# A nanobody interface with a TPR repeat-containing protein

The target is a TPR repeat-containing protein from Nitratireductor pacificus.

Target sequence: MMHEELKPTEQAAFDRANRGIELGVDAKHAQSLEEWRAATEIVGSGDVREDLAQWVKSGYGAALYDTGAYAEAIEIALETLQWSEAQRSVLSLLTVARSQLALGYTDAAKPYLQKIHERIGADIYEQFEDDKHATIRSAL

Starting nanobody, numbered sequentially along the chain: EVQLVESGGGLVQTGDSLRLSCAASGSLYSYYYMAWFRQAPGKQRELVARVFPPGLTDYADFAKVRFTISRDTAKQTVYLQMSSLRPEDTAVYYCAVVSLSRTYWGQGTQVTVSS

Predicted structure:
Amino acid sequence: MMHEELKPTEQAAFDRANRGIELGVDAKHAQSLEEWRAATEIVGSGDVREDLAQWVKSGYGAALYDTGAYAEAIEIALETLQWSEAQRSVLSLLTVARSQLALGYTDAAKPYLQKIHERIGADIYEQFEDDKHATIRSAL
Amino acid sequence: EVQLVESGGGLVQTGDSLRLSCAASGSLYSYYYMAWFRQAPGKQRELVARVFPPGLTDYADFAKVRFTISRDTAKQTVYLQMSSLRPEDTAVYYCAVVSLSRTYWGQGTQVTVSS
């Protein structure tokens, strides 16, 4: 059976992103971020599949959030927002909302929290720490 | 909350094919990949194959030729097509979703390949 073939640059970005996932699961967030950053630089060349580029960038945004780089996480997640929503994923919405709440930008976070709630209902509360739940209830 | 339900396991003969299915109940809202793992008696759980949201796949070396992972995004279902089965493929096969915060596991489905 034939498997889908990635170009060498696409394979390199994919391998880096996978290392980012493995490191992130192990809570090695700084090392994870460096792998995601490298993957993002590769896909930024423009010589890769758009769906791979968007997926890599969406993971990079989440990795930025995990290290506390909230302003940069917002910038990256906004670039992948439309693609993420087209995949029925709230990943990019979560990265924006979580980062805005971490920065104290509660009013800016409201429309993103409302979109997340439209997609996943009460499951939104599982996506945030308990100390954010009152703020989420007020925004909804 | 994601719940994973595997099906399609059973007892088969060497050389047979099987197709495993894993359906997610609830929506997969933010995940890195879905995967199949397997665990033979007395051994550690090992990755068989992964599928990522863009539709990309990768495989453990032992699976590359004989197994194919695929998905139906509309049904939130992932499949593992296994062909040319061998007794060493005997294991419990687990579906997994690796997300930002945790890994979700199914209960597993037994595959037994007799000589």

All structures and binding effects described here are computed, and none has been measured.

## The CDR1 and CDR2 loops

The nanobody mutant p.Tyr29Gln/p.Gly55Glu/p.Leu56Tyr is a predicted loss for binding. In CDR1, Gln29 keeps tyrosine's contacts with target Val90 and Ile120 but drops the backbone hydrogen bond to Ser89. In CDR2, Glu55 only grazes the target, while Tyr56 adds contact with target Leu6 and hydrogen bonds to Asp51 and the Leu52 backbone. Binder Tyr59 and Lys64 release target His3. No one substitution can be blamed, and the starting design remains the parent sequence.

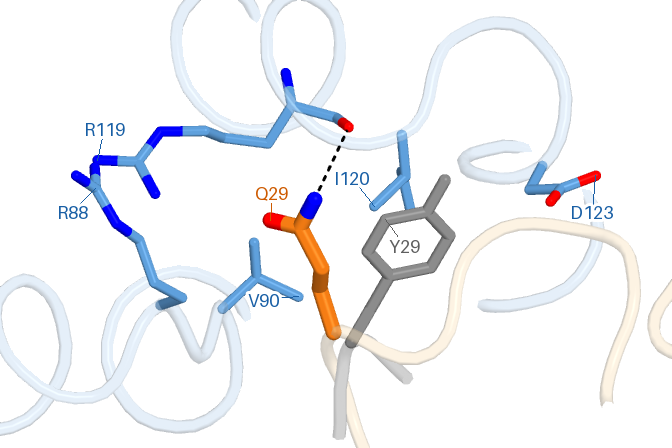
The p.Tyr29Gln site with target Arg88, Val90, Arg119, Ile120 and Asp123, showing the old side chain in gray, the new in orange and target residues in blue. Each close-up shows one of several predicted models, with close polar atoms joined by dashes; the text follows the consensus of the predictions, so the two can differ.

The p.Pro53Thr variant is predicted to bind about as tightly as the parent sequence. This CDR2 position trades proline's contact with target Trp55 for threonine's with Gln87, apparently an even exchange. Proline stays.

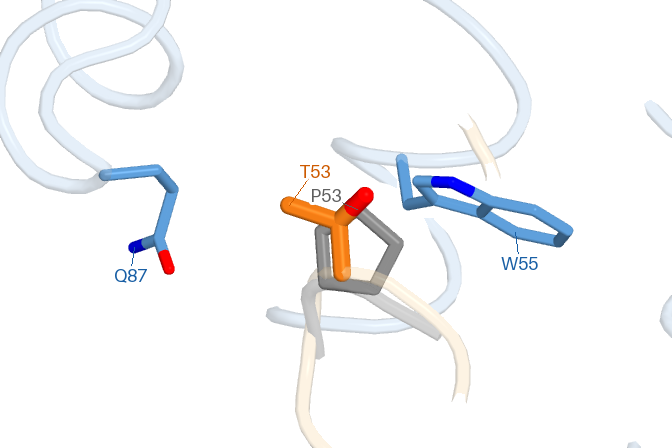
The p.Pro53Thr substitution beside target Trp55 and Gln87.

With p.Pro54Val, next along CDR2, predicted binding is essentially unchanged. Valine keeps proline's contacts with target Asp51 and Trp55 and reaches Trp83, while binder Arg50 gains a salt bridge to target Glu22. However, binder Pro53 leaves Trp55 and framework Thr68 leaves target Met1. Gains and losses may cancel, and the substitution is not kept.

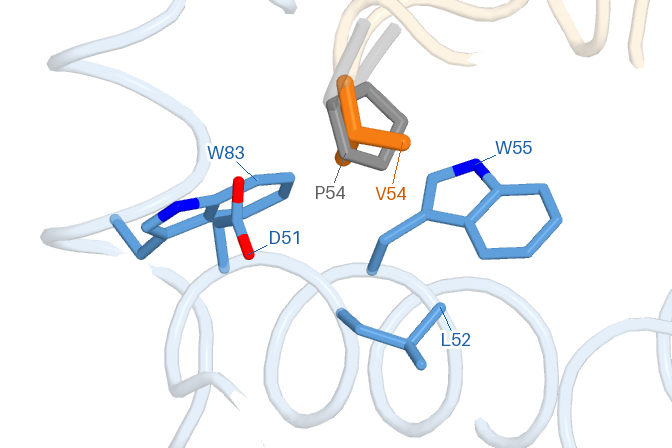
The p.Pro54Val substitution among target Asp51, Leu52, Trp55 and Trp83.

The combination p.Ser30Arg/p.Phe52Ile/p.Leu100Ile is a computed loss for binding. Arg30 keeps serine's contact with target Leu91, adds Leu94 and hydrogen-bonds to Gln127, but brings a positive charge close to target Arg98. Ile52 retains target Phe14 and Trp55 while losing Asn18, and Ile100 in CDR3 meets Leu91 as leucine did. Charge repulsion and the missing aromatic ring are both plausible causes, which this mutant cannot separate.

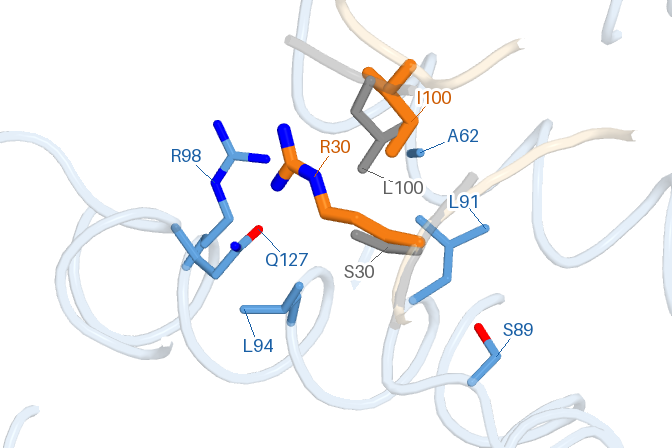
The p.Ser30Arg and p.Leu100Ile substitutions near target Ala62, Ser89, Leu91, Leu94, Arg98 and Gln127.

The p.Tyr29Val/p.Tyr32Met/p.Tyr33Val variant is expected to bind less tightly than the parent sequence. Val29 loses the backbone hydrogen bond to target Ser89, though it gains contact with Gln127. Met32 keeps target Ile21 and Trp36 and adds Trp55 and Gly59, whereas Val33 hardly reaches the Ile21 that tyrosine rested against. The broad CDR1 rings may fit this surface better, although their individual contributions are unresolved.

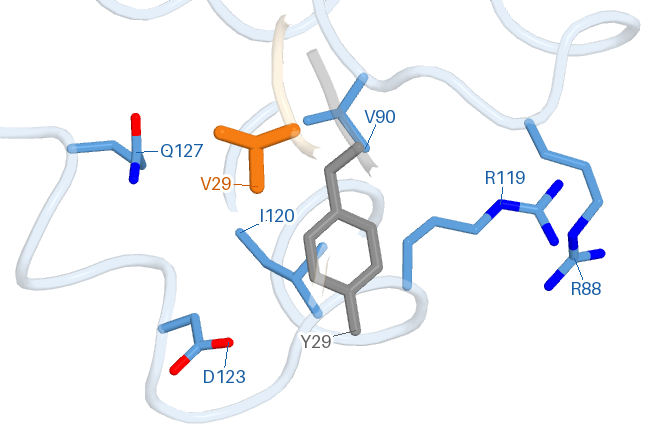
The p.Tyr29Val site with target Arg88, Val90, Arg119, Ile120, Asp123 and Gln127.

## The rim around target Phe14 and the patch at Leu91

When p.Leu56Ile is applied, binding should hold about steady. Leucine lies against target Phe14 and Arg49, while isoleucine meets Phe14, Leu6 and Leu52. This largely hydrophobic patch seems to accept either branching pattern at equal size. The parent sequence keeps leucine.

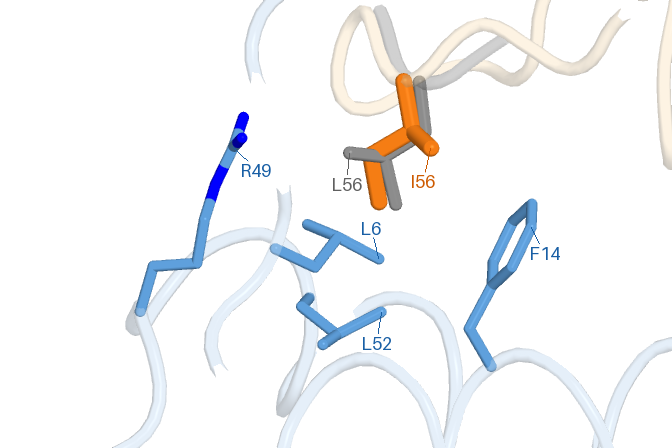
The p.Leu56Ile substitution among target Leu6, Phe14, Arg49 and Leu52.

The neighboring CDR2 substitution p.Thr57Met is modelled as binding-neutral. Threonine has no stable partner, and the longer methionine reaches target His3. Meanwhile binder Lys64 loses its backbone hydrogen bond to His3 and Thr68 leaves target Met1. Rearranging contacts at the target's N-terminus seems to achieve little, and methionine is not adopted.

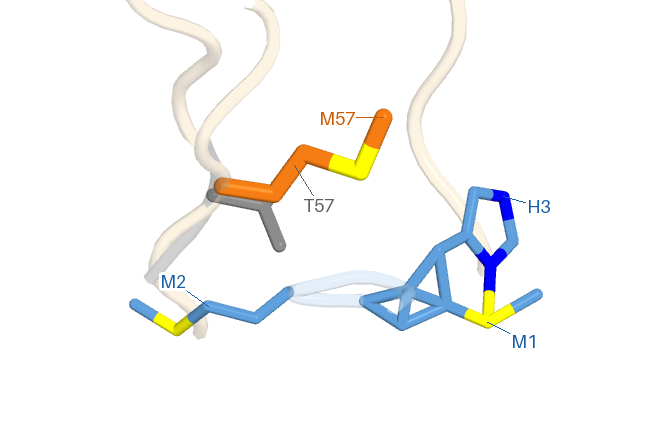
The p.Thr57Met substitution beside target Met1, Met2 and His3.

The p.Leu56Ala variant is predicted to bind far less tightly than the parent sequence. Alanine still touches target Phe14 but cannot reach Arg49, nor the Leu6 and Leu52 that isoleucine finds. Since isoleucine is tolerated, the likely requirement is enough nonpolar bulk to cover the patch, which a methyl group cannot supply.

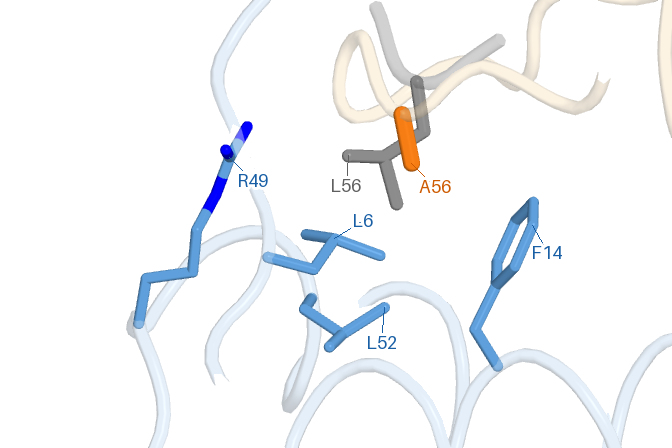
The p.Leu56Ala substitution with target Leu6, Phe14, Arg49 and Leu52.

With p.Ser30Thr in CDR1, affinity should stay much the same. Contact shifts from target Leu91 to Val90, so one small polar side chain replaces another against similarly nonpolar surface. Serine stays in the parent sequence.

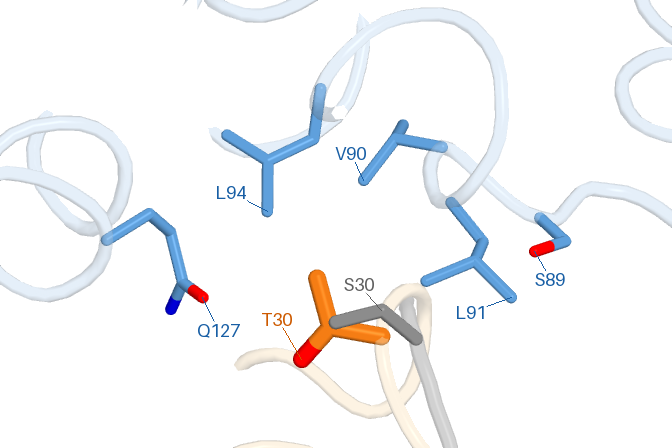
The p.Ser30Thr substitution near target Ser89, Val90, Leu91, Leu94 and Gln127.

## CDR3 and the end of CDR2

The CDR3 substitution p.Thr103Arg is a predicted gain for binding. Threonine makes no lasting contact, whereas arginine forms salt bridges with target Glu22 and Asp26 and lies along Val25. A long, positive side chain plausibly suits this helix because it can cross nonpolar surface and still reach the carboxylates. Binder Tyr33 also gains a hydrogen bond to Glu22, and Pro54 meets target Trp83. This mutant becomes the parent sequence.

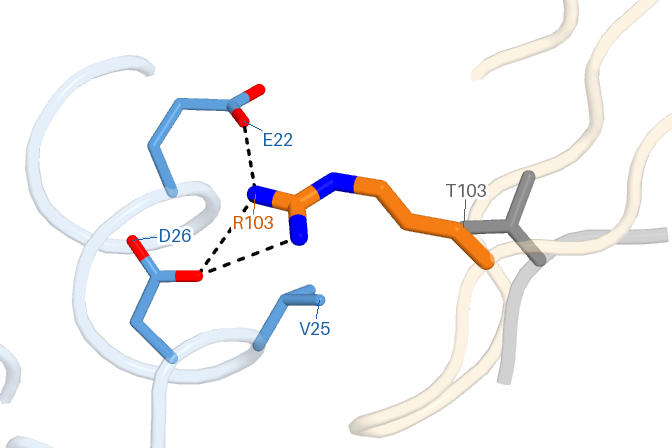
The p.Thr103Arg substitution with target Glu22, Val25 and Asp26.

The p.Thr57His variant is computed to bind about as tightly as this new parent sequence. Threonine only brushes target His3, and histidine finds no steady partner. Like methionine, it suggests that position 57 contributes little, and it is not kept.

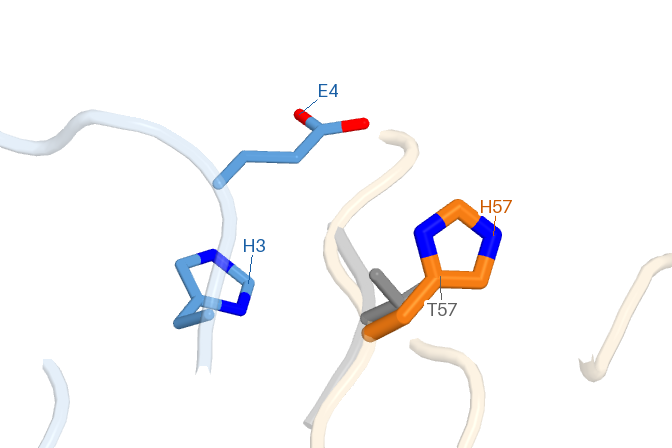
The p.Thr57His substitution near target His3 and Glu4.

When p.Asp58Ala is applied, binding is expected to weaken. Both side chains touch target Phe14, so the contacts do not explain the result. The parent sequence keeps this CDR2 aspartate.

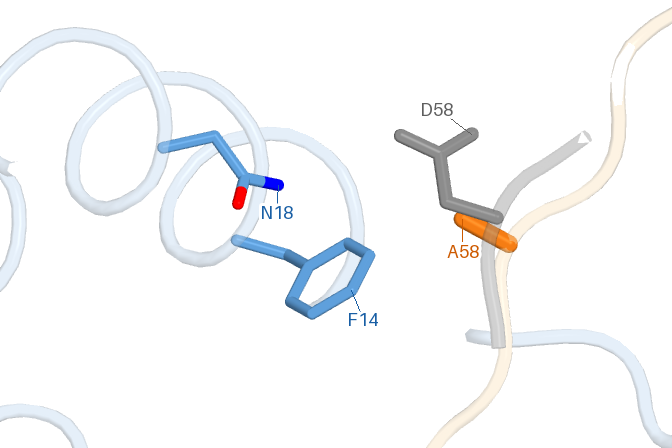
The p.Asp58Ala substitution beside target Phe14 and Asn18.

## The surfaces around target Trp55 and Leu91

The substitution p.Pro54Ile is a modelled gain for binding. Isoleucine keeps proline's contacts with target Asp51, Trp55 and Trp83 and adds Leu52, while binder Leu56 gains target Leu6. Valine, which is neutral in the earlier background, does not engage Leu52, so the extra carbon may fill this hydrophobic site more fully. Ile54 joins Arg103 in the parent sequence.

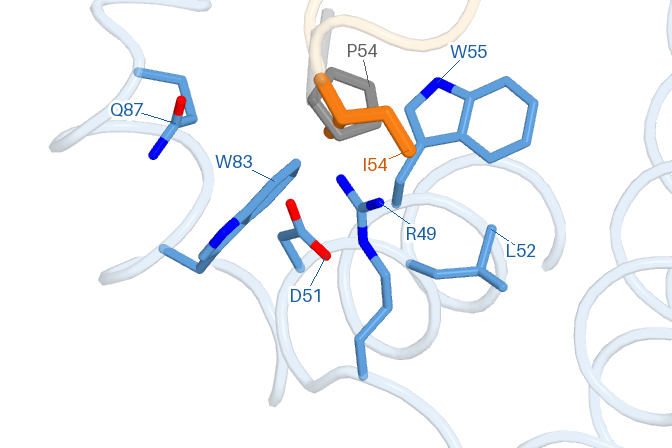
The p.Pro54Ile substitution among target Arg49, Asp51, Leu52, Trp55, Trp83 and Gln87.

The p.Phe52Leu variant is predicted to bind far less tightly than the parent sequence. Leucine still meets target Phe14 and Trp55 but loses Asn18, as isoleucine does at this CDR2 position. Binder Tyr29 also leaves target Asp123, and new backbone hydrogen bonds elsewhere do not compensate. Hydrophobicity alone seems insufficient here: a flat ring probably spans the space between the target's aromatic residues better.

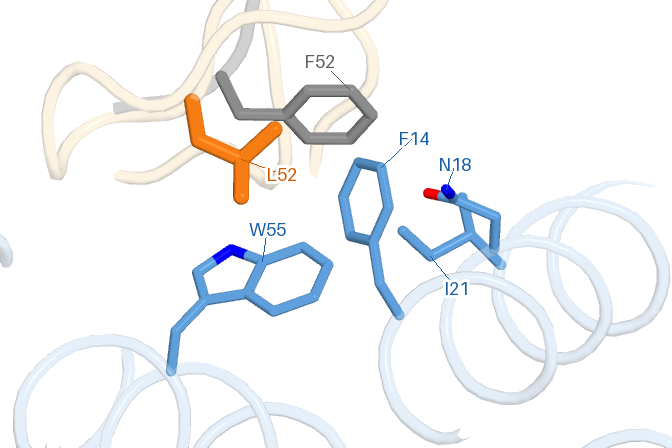
The p.Phe52Leu substitution among target Phe14, Asn18, Ile21 and Trp55.

When p.Ser30Phe/p.Leu100Val/p.Ser101Tyr is applied, binding should strengthen. Phe30 settles against target Leu91, which serine only skims in the parent sequence, while the shorter Val100 largely withdraws from it. In CDR3, Ser101 merely grazes target Val25, but Tyr101 rests against Asp66 and hydrogen-bonds to it. CDR1 may be taking over coverage of Leu91 as CDR3 gains a polar anchor. The credit belongs to the set, and all three substitutions are carried forward.

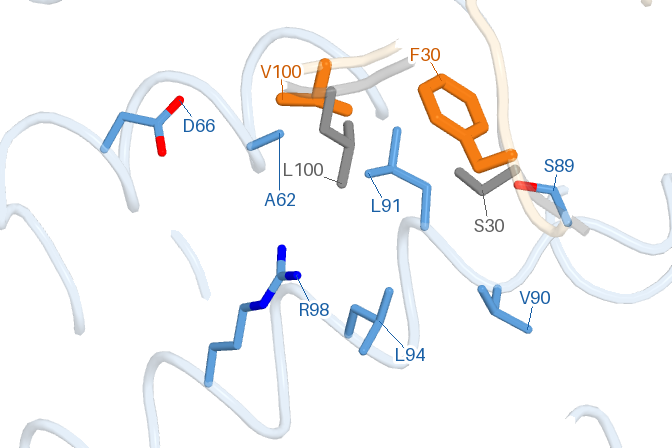
The p.Ser30Phe and p.Leu100Val substitutions near target Ala62, Asp66, Ser89, Val90, Leu91, Leu94 and Arg98.

The substitution p.Pro53Arg is binding-neutral in the prediction. Proline here only lightly touches target Trp55 and Gln87, whereas arginine hydrogen-bonds to the backbone of Gln87 and Arg88 and contacts Ser89. However, binder Tyr33, Arg50 and Ile54 lose their contacts with target Ile21, Asn18 and Asp51, respectively. The new bonds may simply offset these losses, and proline stays.

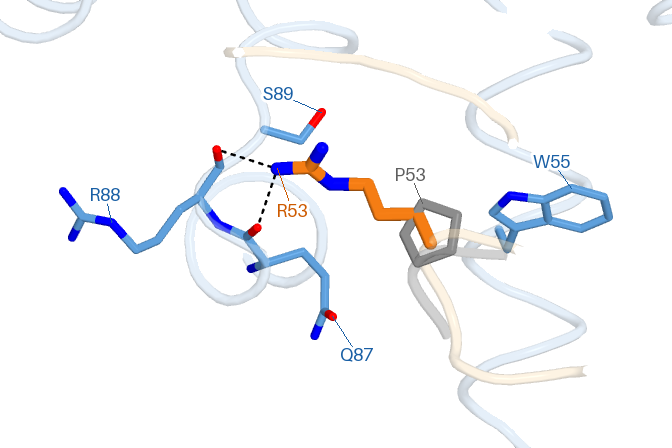
The p.Pro53Arg substitution with target Trp55, Gln87, Arg88 and Ser89.

## The interface as a whole

The best design carries p.Ser30Phe/p.Pro54Ile/p.Leu100Val/p.Ser101Tyr/p.Thr103Arg. It is predicted to bind far better than the starting nanobody, and its interface is modelled with confidence.

Final sequence: EVQLVESGGGLVQTGDSLRLSCAASGSLYFYYYMAWFRQAPGKQRELVARVFPIGLTDYADFAKVRFTISRDTAKQTVYLQMSSLRPEDTAVYYCAVVSVYRRYWGQGTQVTVSS

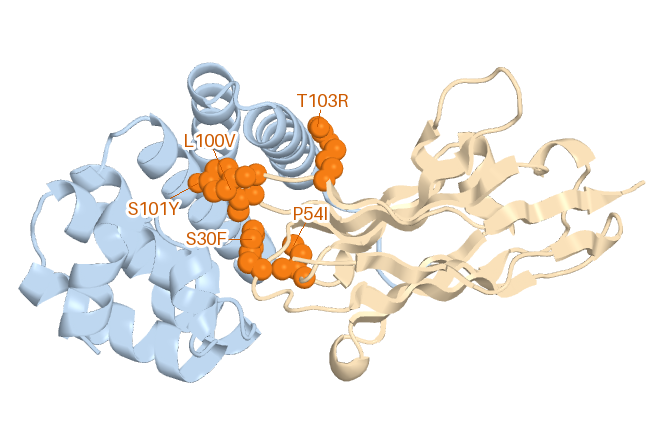
The final complex, with the target in pale blue, the binder in pale orange and side chains that differ from the start as orange spheres.

The predictions favor a well-filled hydrophobic CDR2 surface: an aromatic ring at binder position 52 between target Phe14, Asn18 and Trp55, isoleucine at 54 against Leu52, Trp55 and Trp83, and leucine or isoleucine at 56 beside Phe14. In CDR3 they favor a long positive side chain at 103, facing target Glu22 and Asp26.

Other preferences rest on combined substitutions and are less certain. They include Phe30 over target Leu91, alongside binder Val100 and a Tyr101 that bonds to target Asp66. They also include keeping the CDR1 tyrosines, with Tyr29 at target Val90, Ile120 and Asp123, Tyr32 at Ile21 and Trp36, and Tyr33 at Ile21 and Glu22.

The predictions argue against replacing the ring at binder position 52 with an aliphatic chain, against alanine at 56 or 58 and, more tentatively, against a positive charge at 30 near target Arg98. The substitutions tried at 53 and 57 make little difference to predicted binding, even when they add contacts.